The starting design is a 68-residue helical minibinder that rests its first and fourth helices, and the loop leading into the fourth, against adenylate kinase from Pseudomonadota.

Target sequence: MDLTRTLVIGNSGSGKSWLAERIAVHSGAAYVDLDLIHWLPGGYDVARERSEAIRLVQLAAEADRWVIEGIYGWLVNEVLADASALFWLCLDESECVANIRRRGVRRNGSLEAFDALQEWTTTYRSRTGSSSYVAHRTIFDRFSGDKKILLSRDAVTEFVGQLPL

Starting design: MIKDIIILILIILEKFHPDKYEEFAKKLKEAEGDPEKAKKVLKKIIEFLKNRNKTLHNFYEKLLKKLD

Co-folded model of the target and the binder:
């Protein structure tokens, strides 16, 4: 599997960052979290302008080696043609919520925002837009390079254990 | 172009060098009204990142070239 330019997609709480960081270390790649491109600094409540976010993800993808991870299918699509590998972390939503609860309320976060994130996470298969199950499935089905669906936390851990070191 | 590089560099600094983020963000803000000073500050920050990550050397060199 060619991990030189890797995309990692999936729901909130699915372990995208955990997997992406370990692939980035393994490959000597730039690691990019799409939450930091999508949201303005100082919180997760004001989105960056769309054209600016696109320019930023494209600039990051100029690295020779990269791992880009996120939920935002519309940003993923901007670099999909440049990717060598695609991982879709498609865990049960209840497991994703359990992972979010285990981490707890982030610094400067409100209980209302934390509860909203948990509720939103449950809607992965029913919601619309580019951060949905349907959007991620469409991206995965279209991708012609090396790709893998990981259905559980154990599957993610097993994959990482198989990486040559 | 320069604005986009500044934003990406600040994202990298906040994530991977949080102890330097406020210092470097302040220096970039102080240079905001002077394009040549801003470019000079930004080049120094990119050199700092390049020297601390050898696997991303070529990427940071590409960014430095865009500032020339």
């Amino acid at each position: 599997m060619d991990l030189t330019r890797t995309l990692v997609i999936g729901n909130s709480g699915s372990g995208k960052s955990w997997l992406a960081e370990r692939i980035a270390v393994h490959s000597g790649a730039a690691y990019v979290d799409l939450d930091l491109i999508h949201w303005l600094p100082g919180g997760y409540d004001v989105a960056r302008e769309r054209s600016e976010a696109i320019r930023l993800v494209q600039l990051a993808a100029e690295a020779d080696r990269w791992v880009i991870e996120g939920i935002y299918g519309w940003l993923v699509n901007e670099v999909l043609a440049d990717a060598s590998a695609l991982f879709w972390l498609c865990l049960d939503e209840s497991e994703c919520v359990a992972n979010i609860r285990r981490r707890g309320v982030r610094r400067n976060g409100s209980l209302e925002a934390f509860d909203a994130l948990q509720e939103w996470t449950t809607t992965y298969r029913s919601r619309t837009g580019s951060s949905s199950y349907v959007a991620h499935r469409t991206i995965f089905d279209r991708f012609s390079g090396d790709k893998k669906i990981l259905l559980s936390r154990d599957a993610v851990t097993e994959f990482v254990g198989q990486l040559p070191l | 172009m320069i604005k986009d590089i500044i934003i990406l560099i600040l994202i990298i600094l906040e994530k991977f060098h949080p102890d330097k983020y406020e210092e470097f963000a302040k220096k970039l803000k102080e240079a905001e009204g002077d394009p040549e000073k801003a470019k000079k500050v930004l080049k120094k920050i990119i050199e700092f990142l390049k020297n601390r990550n050898k696997t991303l050397h070529n990427f940071y060199e590409k960014l430095l070239k865009k500032l020339d």

On helix 1, binder Ile7, Leu8 and Ile11 cover a hydrophobic patch formed by target Leu36, Leu56, Leu59 and Ala60. Helix 4 shares target Leu59 and continues along an acidic edge at target Glu62 and Asp64, while the loop lies against target Gly28 and Ala30. All structures here are computed, and every change in binding is a model's judgment of the interface rather than a measurement. Each round alters the binder starting from the baseline, the best design so far.

Modeling suggests that, upon Asn58Asp, the binder loses affinity for the target. On helix 4, Asn58 hydrogen-bonds to target Asp64. Aspartate has nearly the same shape but sets one negative charge beside another, so repulsion is the likely cost.

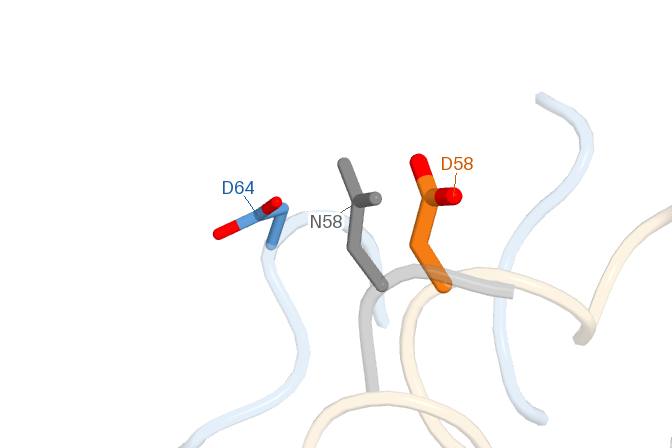
Asn58Asp beside target Asp64, with the old side chain in gray, the new one in orange and the target in blue. Only one of the repeated predictions is pictured each time, with dashes for its possible hydrogen bonds; some don't hold up in repeat predictions, and the text doesn't count them.

Predicted affinity for the Ile5Tyr variant goes down sharply. Ile5, on helix 1, only grazes target Leu59, whereas tyrosine lies against it. However, the binder's hydrogen bonds to target Gly28 and Asp64 disappear, suggesting that the ring fits only by shifting the binder.

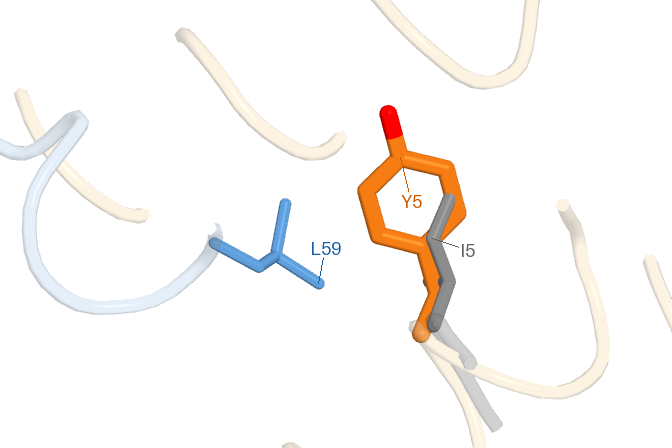
Ile5Tyr with target Leu59.

The expected effect of Leu63Val on affinity is strongly detrimental. Leu63 reaches from helix 4 to target Leu59, but the shorter valine keeps no lasting contact, and the hydrogen bonds to target Gly28 and Asp64 again go. Reach appears to matter here.

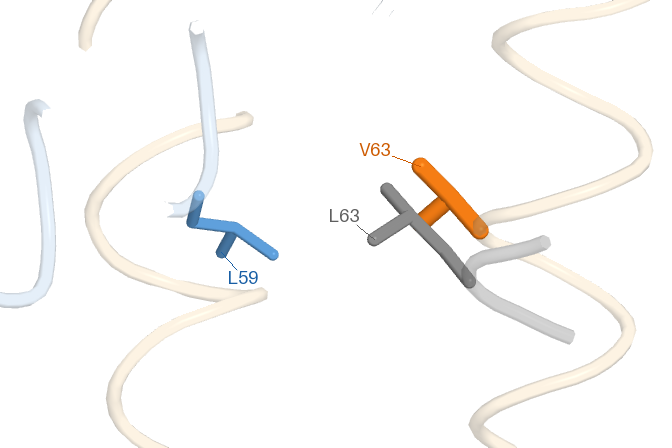
Leu63Val with target Leu59.

Now, when it comes to Lys66Ile, modeled binding gets much worse. This helix 4 lysine does two jobs, lying against target Leu59 and forming a salt bridge with target Glu62. Isoleucine does neither, probably because it lacks both the length and the charge.

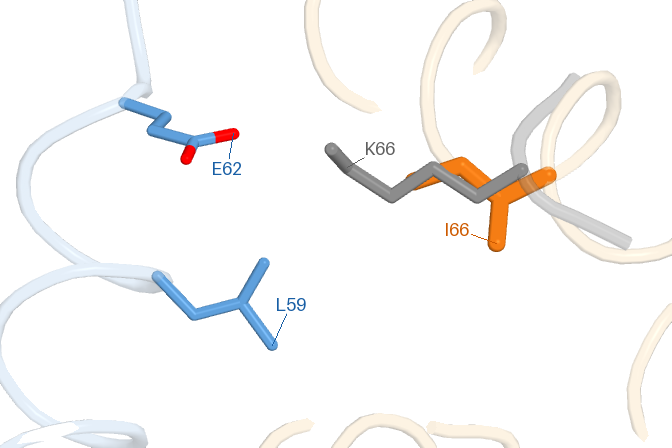
Lys66Ile with target Leu59 and Glu62.

Under Phe59Tyr, predicted affinity goes up. The helix 4 ring still rests on target Glu62 and Ala63, and the tyrosine adds a hydrogen bond to the backbone of target Leu59. That apparently outweighs losing the bond from binder Asn58 to target Asp64. This variant becomes the baseline.

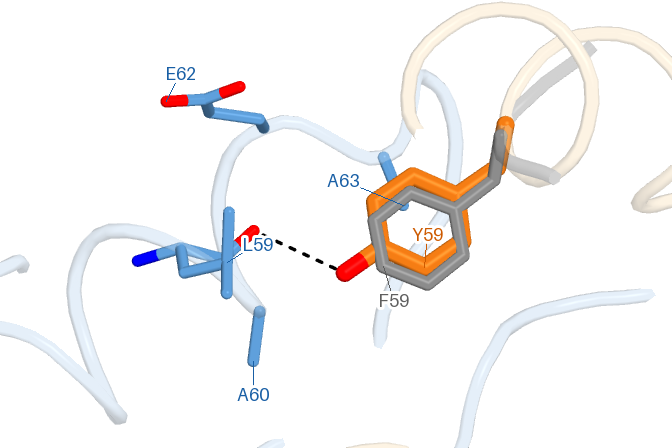
Phe59Tyr with target Leu59, Ala60, Glu62 and Ala63.

Modeling suggests that Leu63Phe costs the binder affinity. Although larger than leucine, phenylalanine only brushes target Leu59, and binder Lys66 also loses touch with that residue. Taken with the valine result, this suggests that shape matters as well as reach.

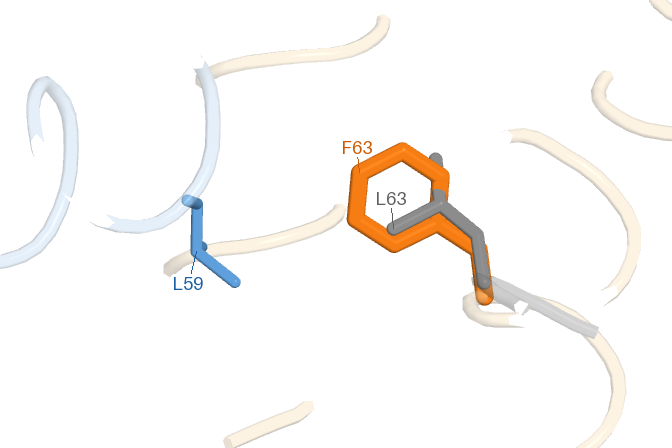
Leu63Phe with target Leu59.

Predicted affinity for the Lys62Arg variant stays about the same. On helix 4, arginine keeps lysine's hydrogen bond to the backbone of target Glu62 and adds a salt bridge to target Asp64. Binder Asp4 meanwhile approaches the like-charged target Glu52, perhaps offsetting the gain. The baseline keeps lysine.

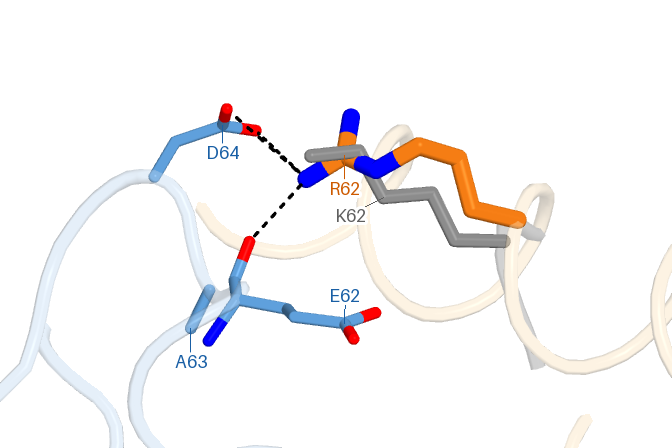
Lys62Arg with target Glu62, Ala63 and Asp64.

The computed effect of Tyr59Glu on affinity is strongly detrimental. Glutamate still touches target Ala63, but trades the backbone hydrogen bond at target Leu59 for one at target Asp64, whose charge it shares. Binder Leu63 and Lys66 also leave target Leu59. Both repulsion and the missing ring plausibly contribute.

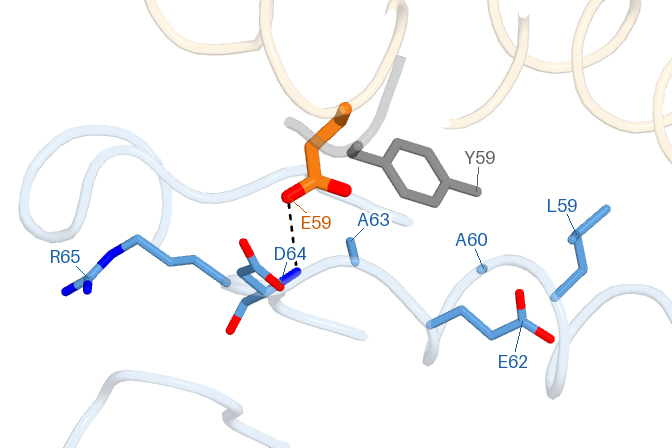
Tyr59Glu with target Leu59, Glu62, Ala63 and Asp64.

When it comes to Ile7Tyr + Leu63His, predicted binding gets much worse. On helix 1, position 7 leaves target Leu56 for target Leu36 and Pro41, hydrogen-bonding to the former's backbone and to target Arg48. Position 63 moves from target Leu59 to Glu62. The new contacts seem a poor trade for covering those leucines, though neither substitution can be blamed alone.

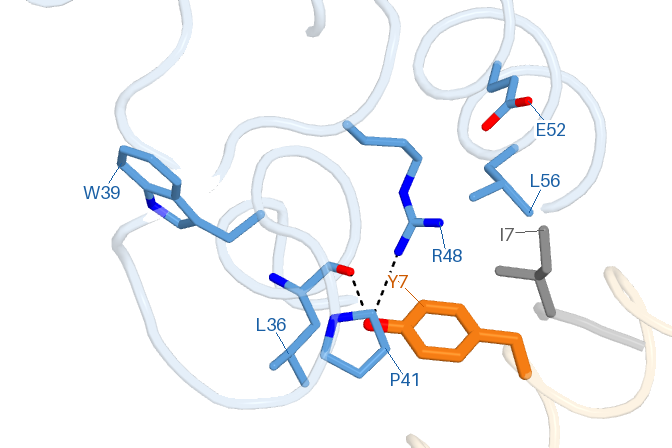
Ile7Tyr with target Leu36, Pro41, Arg48 and Leu56.

Under Leu8Arg, expected affinity falls steeply. Leu8, on helix 1, sits against target Leu59 and Ala60. The model cannot place the variant reliably, so its contacts are unknown, but a long, charged side chain is probably ill suited to this nonpolar spot.

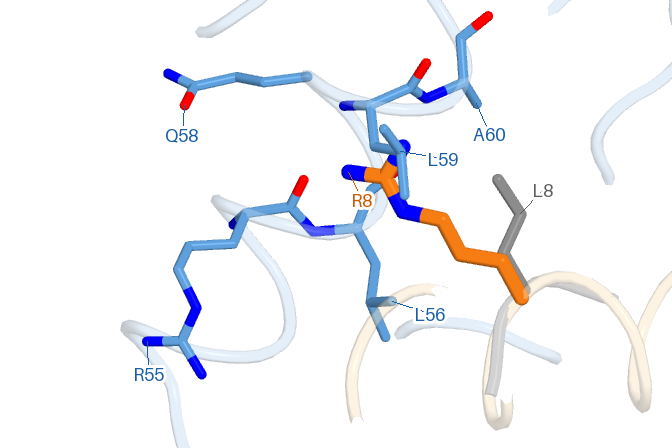
Leu8Arg, laid onto the earlier design's pose, with target Arg55, Leu56, Leu59 and Ala60.

Modeling suggests that, upon Lys15Leu, the binder loses a great deal of affinity. In the baseline, this helix 1 lysine touches target Tyr31 and forms a salt bridge with target Glu21. Leucine contacts target Tyr31 and Leu36 but cannot pair with an acid, which may explain the loss.

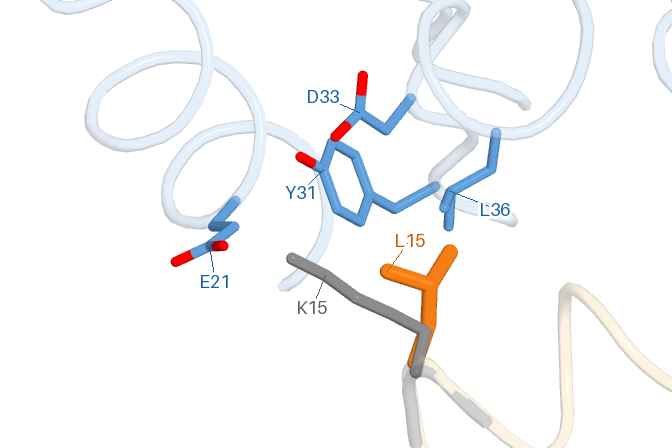
Lys15Leu with target Glu21, Tyr31, Asp33 and Leu36.

Predicted affinity for the Leu8Val + Phe16Gln variant goes up. Valine keeps position 8 on target Leu59 and Ala60 and adds target Leu56. Farther along helix 1, glutamine retains phenylalanine's contact with target Tyr31, adds target Ala30, and hydrogen-bonds to the backbone of target Ala29 and Tyr31. An amide both donates and accepts hydrogen bonds, which suits exposed strand backbone. Credit belongs to the pair, and both enter the baseline.

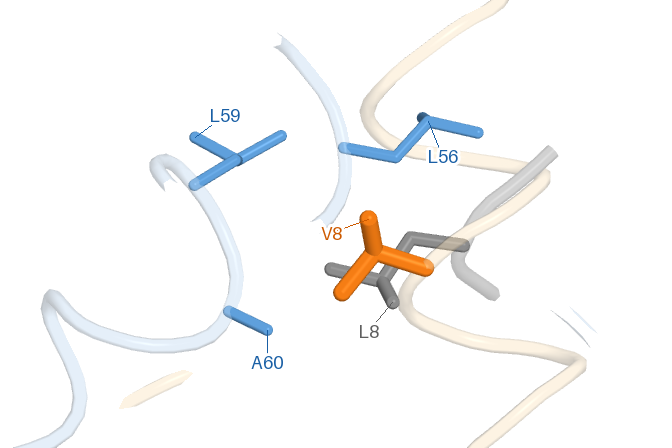
Leu8Val with target Leu56, Leu59 and Ala60.

The expected effect of Ile12Tyr on affinity is strongly detrimental. Ile12, on helix 1, now nestles against target Ala30 and Val32. Tyrosine keeps only the alanine contact, and binder Gln16 loses its hydrogen bond to target Ala29, as though the ring crowds its neighbors.

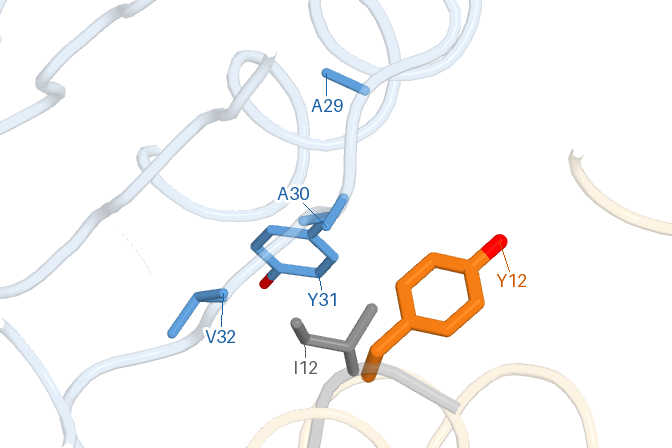
Ile12Tyr with target Ala29, Ala30, Tyr31 and Val32.

Now, with Ile12Trp, modeled binding gets much worse. Tryptophan touches target Ala30 and Tyr31 but gives up Val32, and binder Gln16 loses its backbone hydrogen bonds. Both aromatic substitutions point to a space too tight for a ring.

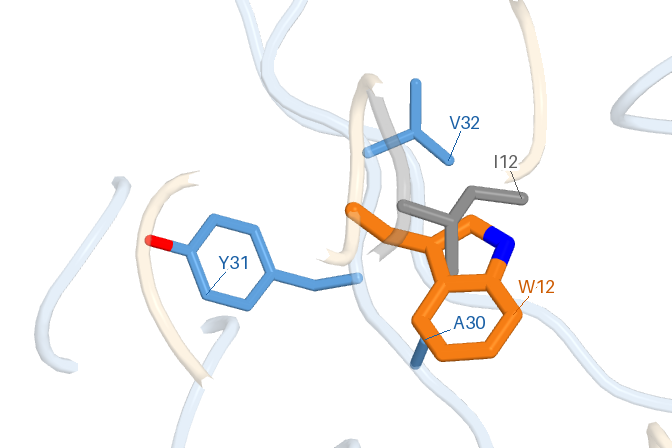
Ile12Trp with target Ala30, Tyr31 and Val32.

Under Ile45Ala, predicted affinity goes up. This helix 3 position makes no lasting target contact before or after, so local contacts do not explain the gain. The binder may settle differently: its Ile11, Asn53 and Leu56 now reach target Val32, Gly28 and Arg65, respectively, while some other contacts lapse. Ala45 joins the baseline.

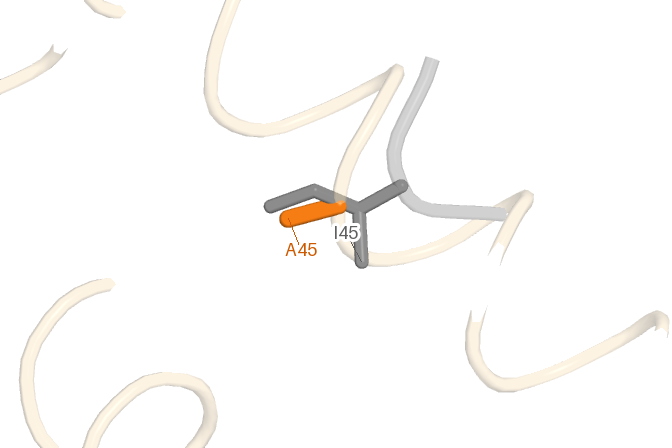
Ile45Ala, with no target residue close enough to be drawn.

Modeling suggests that, upon Leu56Trp, the binder loses much of its affinity. This loop leucine rests on target Ala30 and Arg65. Tryptophan spreads farther, onto target Ala29, Ala63 and Trp66, and hydrogen-bonds to the backbone of target Arg65. Yet binder Gln16 loses its backbone hydrogen bonds, so added bulk again seems to displace more useful interactions.

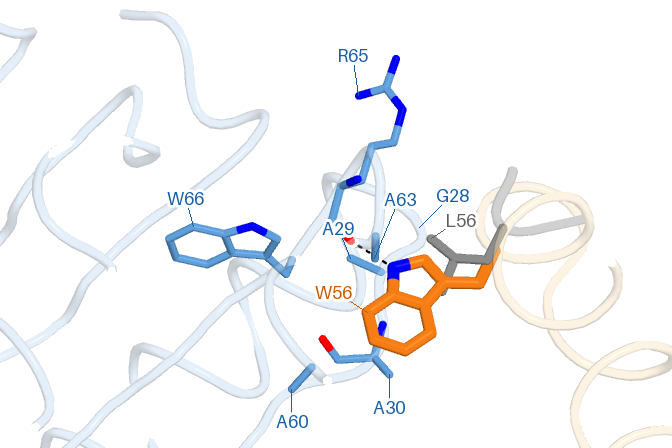
Leu56Trp with target Ala29, Ala30, Ala63, Arg65 and Trp66.

The best design carries Leu8Val + Phe16Gln + Ile45Ala + Phe59Tyr. It is predicted to bind far better than the start, and its interface is modeled with confidence.

Final design: MIKDIIIVILIILEKQHPDKYEEFAKKLKEAEGDPEKAKKVLKKAIEFLKNRNKTLHNYYEKLLKKLD

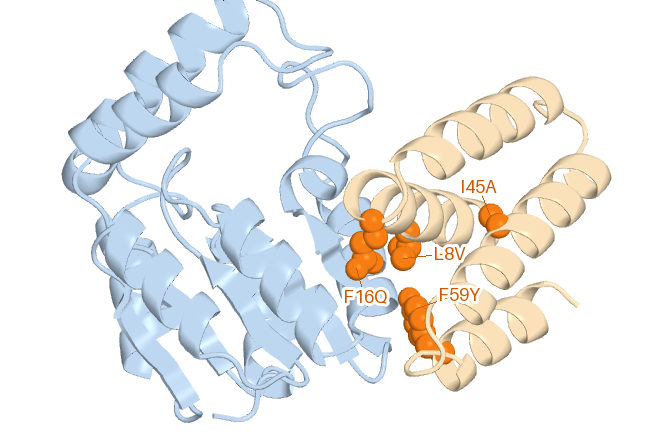
The whole final complex, with the target in pale blue, the binder in pale orange and the side chains that differ from the start as orange spheres.

Against this target, the predictions favor aliphatic side chains on the hydrophobic surface: binder Ile7, Val8, Ile11 and Ile12 on helix 1 and Leu56 in the loop, with leucine also preferred at 63. Around them, they favor side chains that hydrogen-bond to the target's backbone, namely Tyr59 and Gln16, the latter introduced only together with Val8. Positive charges at binder positions 15, 62 and 66 complement the target's acids, Asp33 and Glu62 in the final model, and arginine serves about as well as lysine at 62. Away from the interface, alanine is favored over isoleucine at 45.

The predictions disfavor acids at binder positions 58 and 59, arginine at 8, hydrophobic replacements for Lys15 and Lys66, and aromatic rings at 5, 12, 56 and 63. A larger side chain can gain contacts of its own while costing its neighbors theirs, so judge each substitution across the whole interface.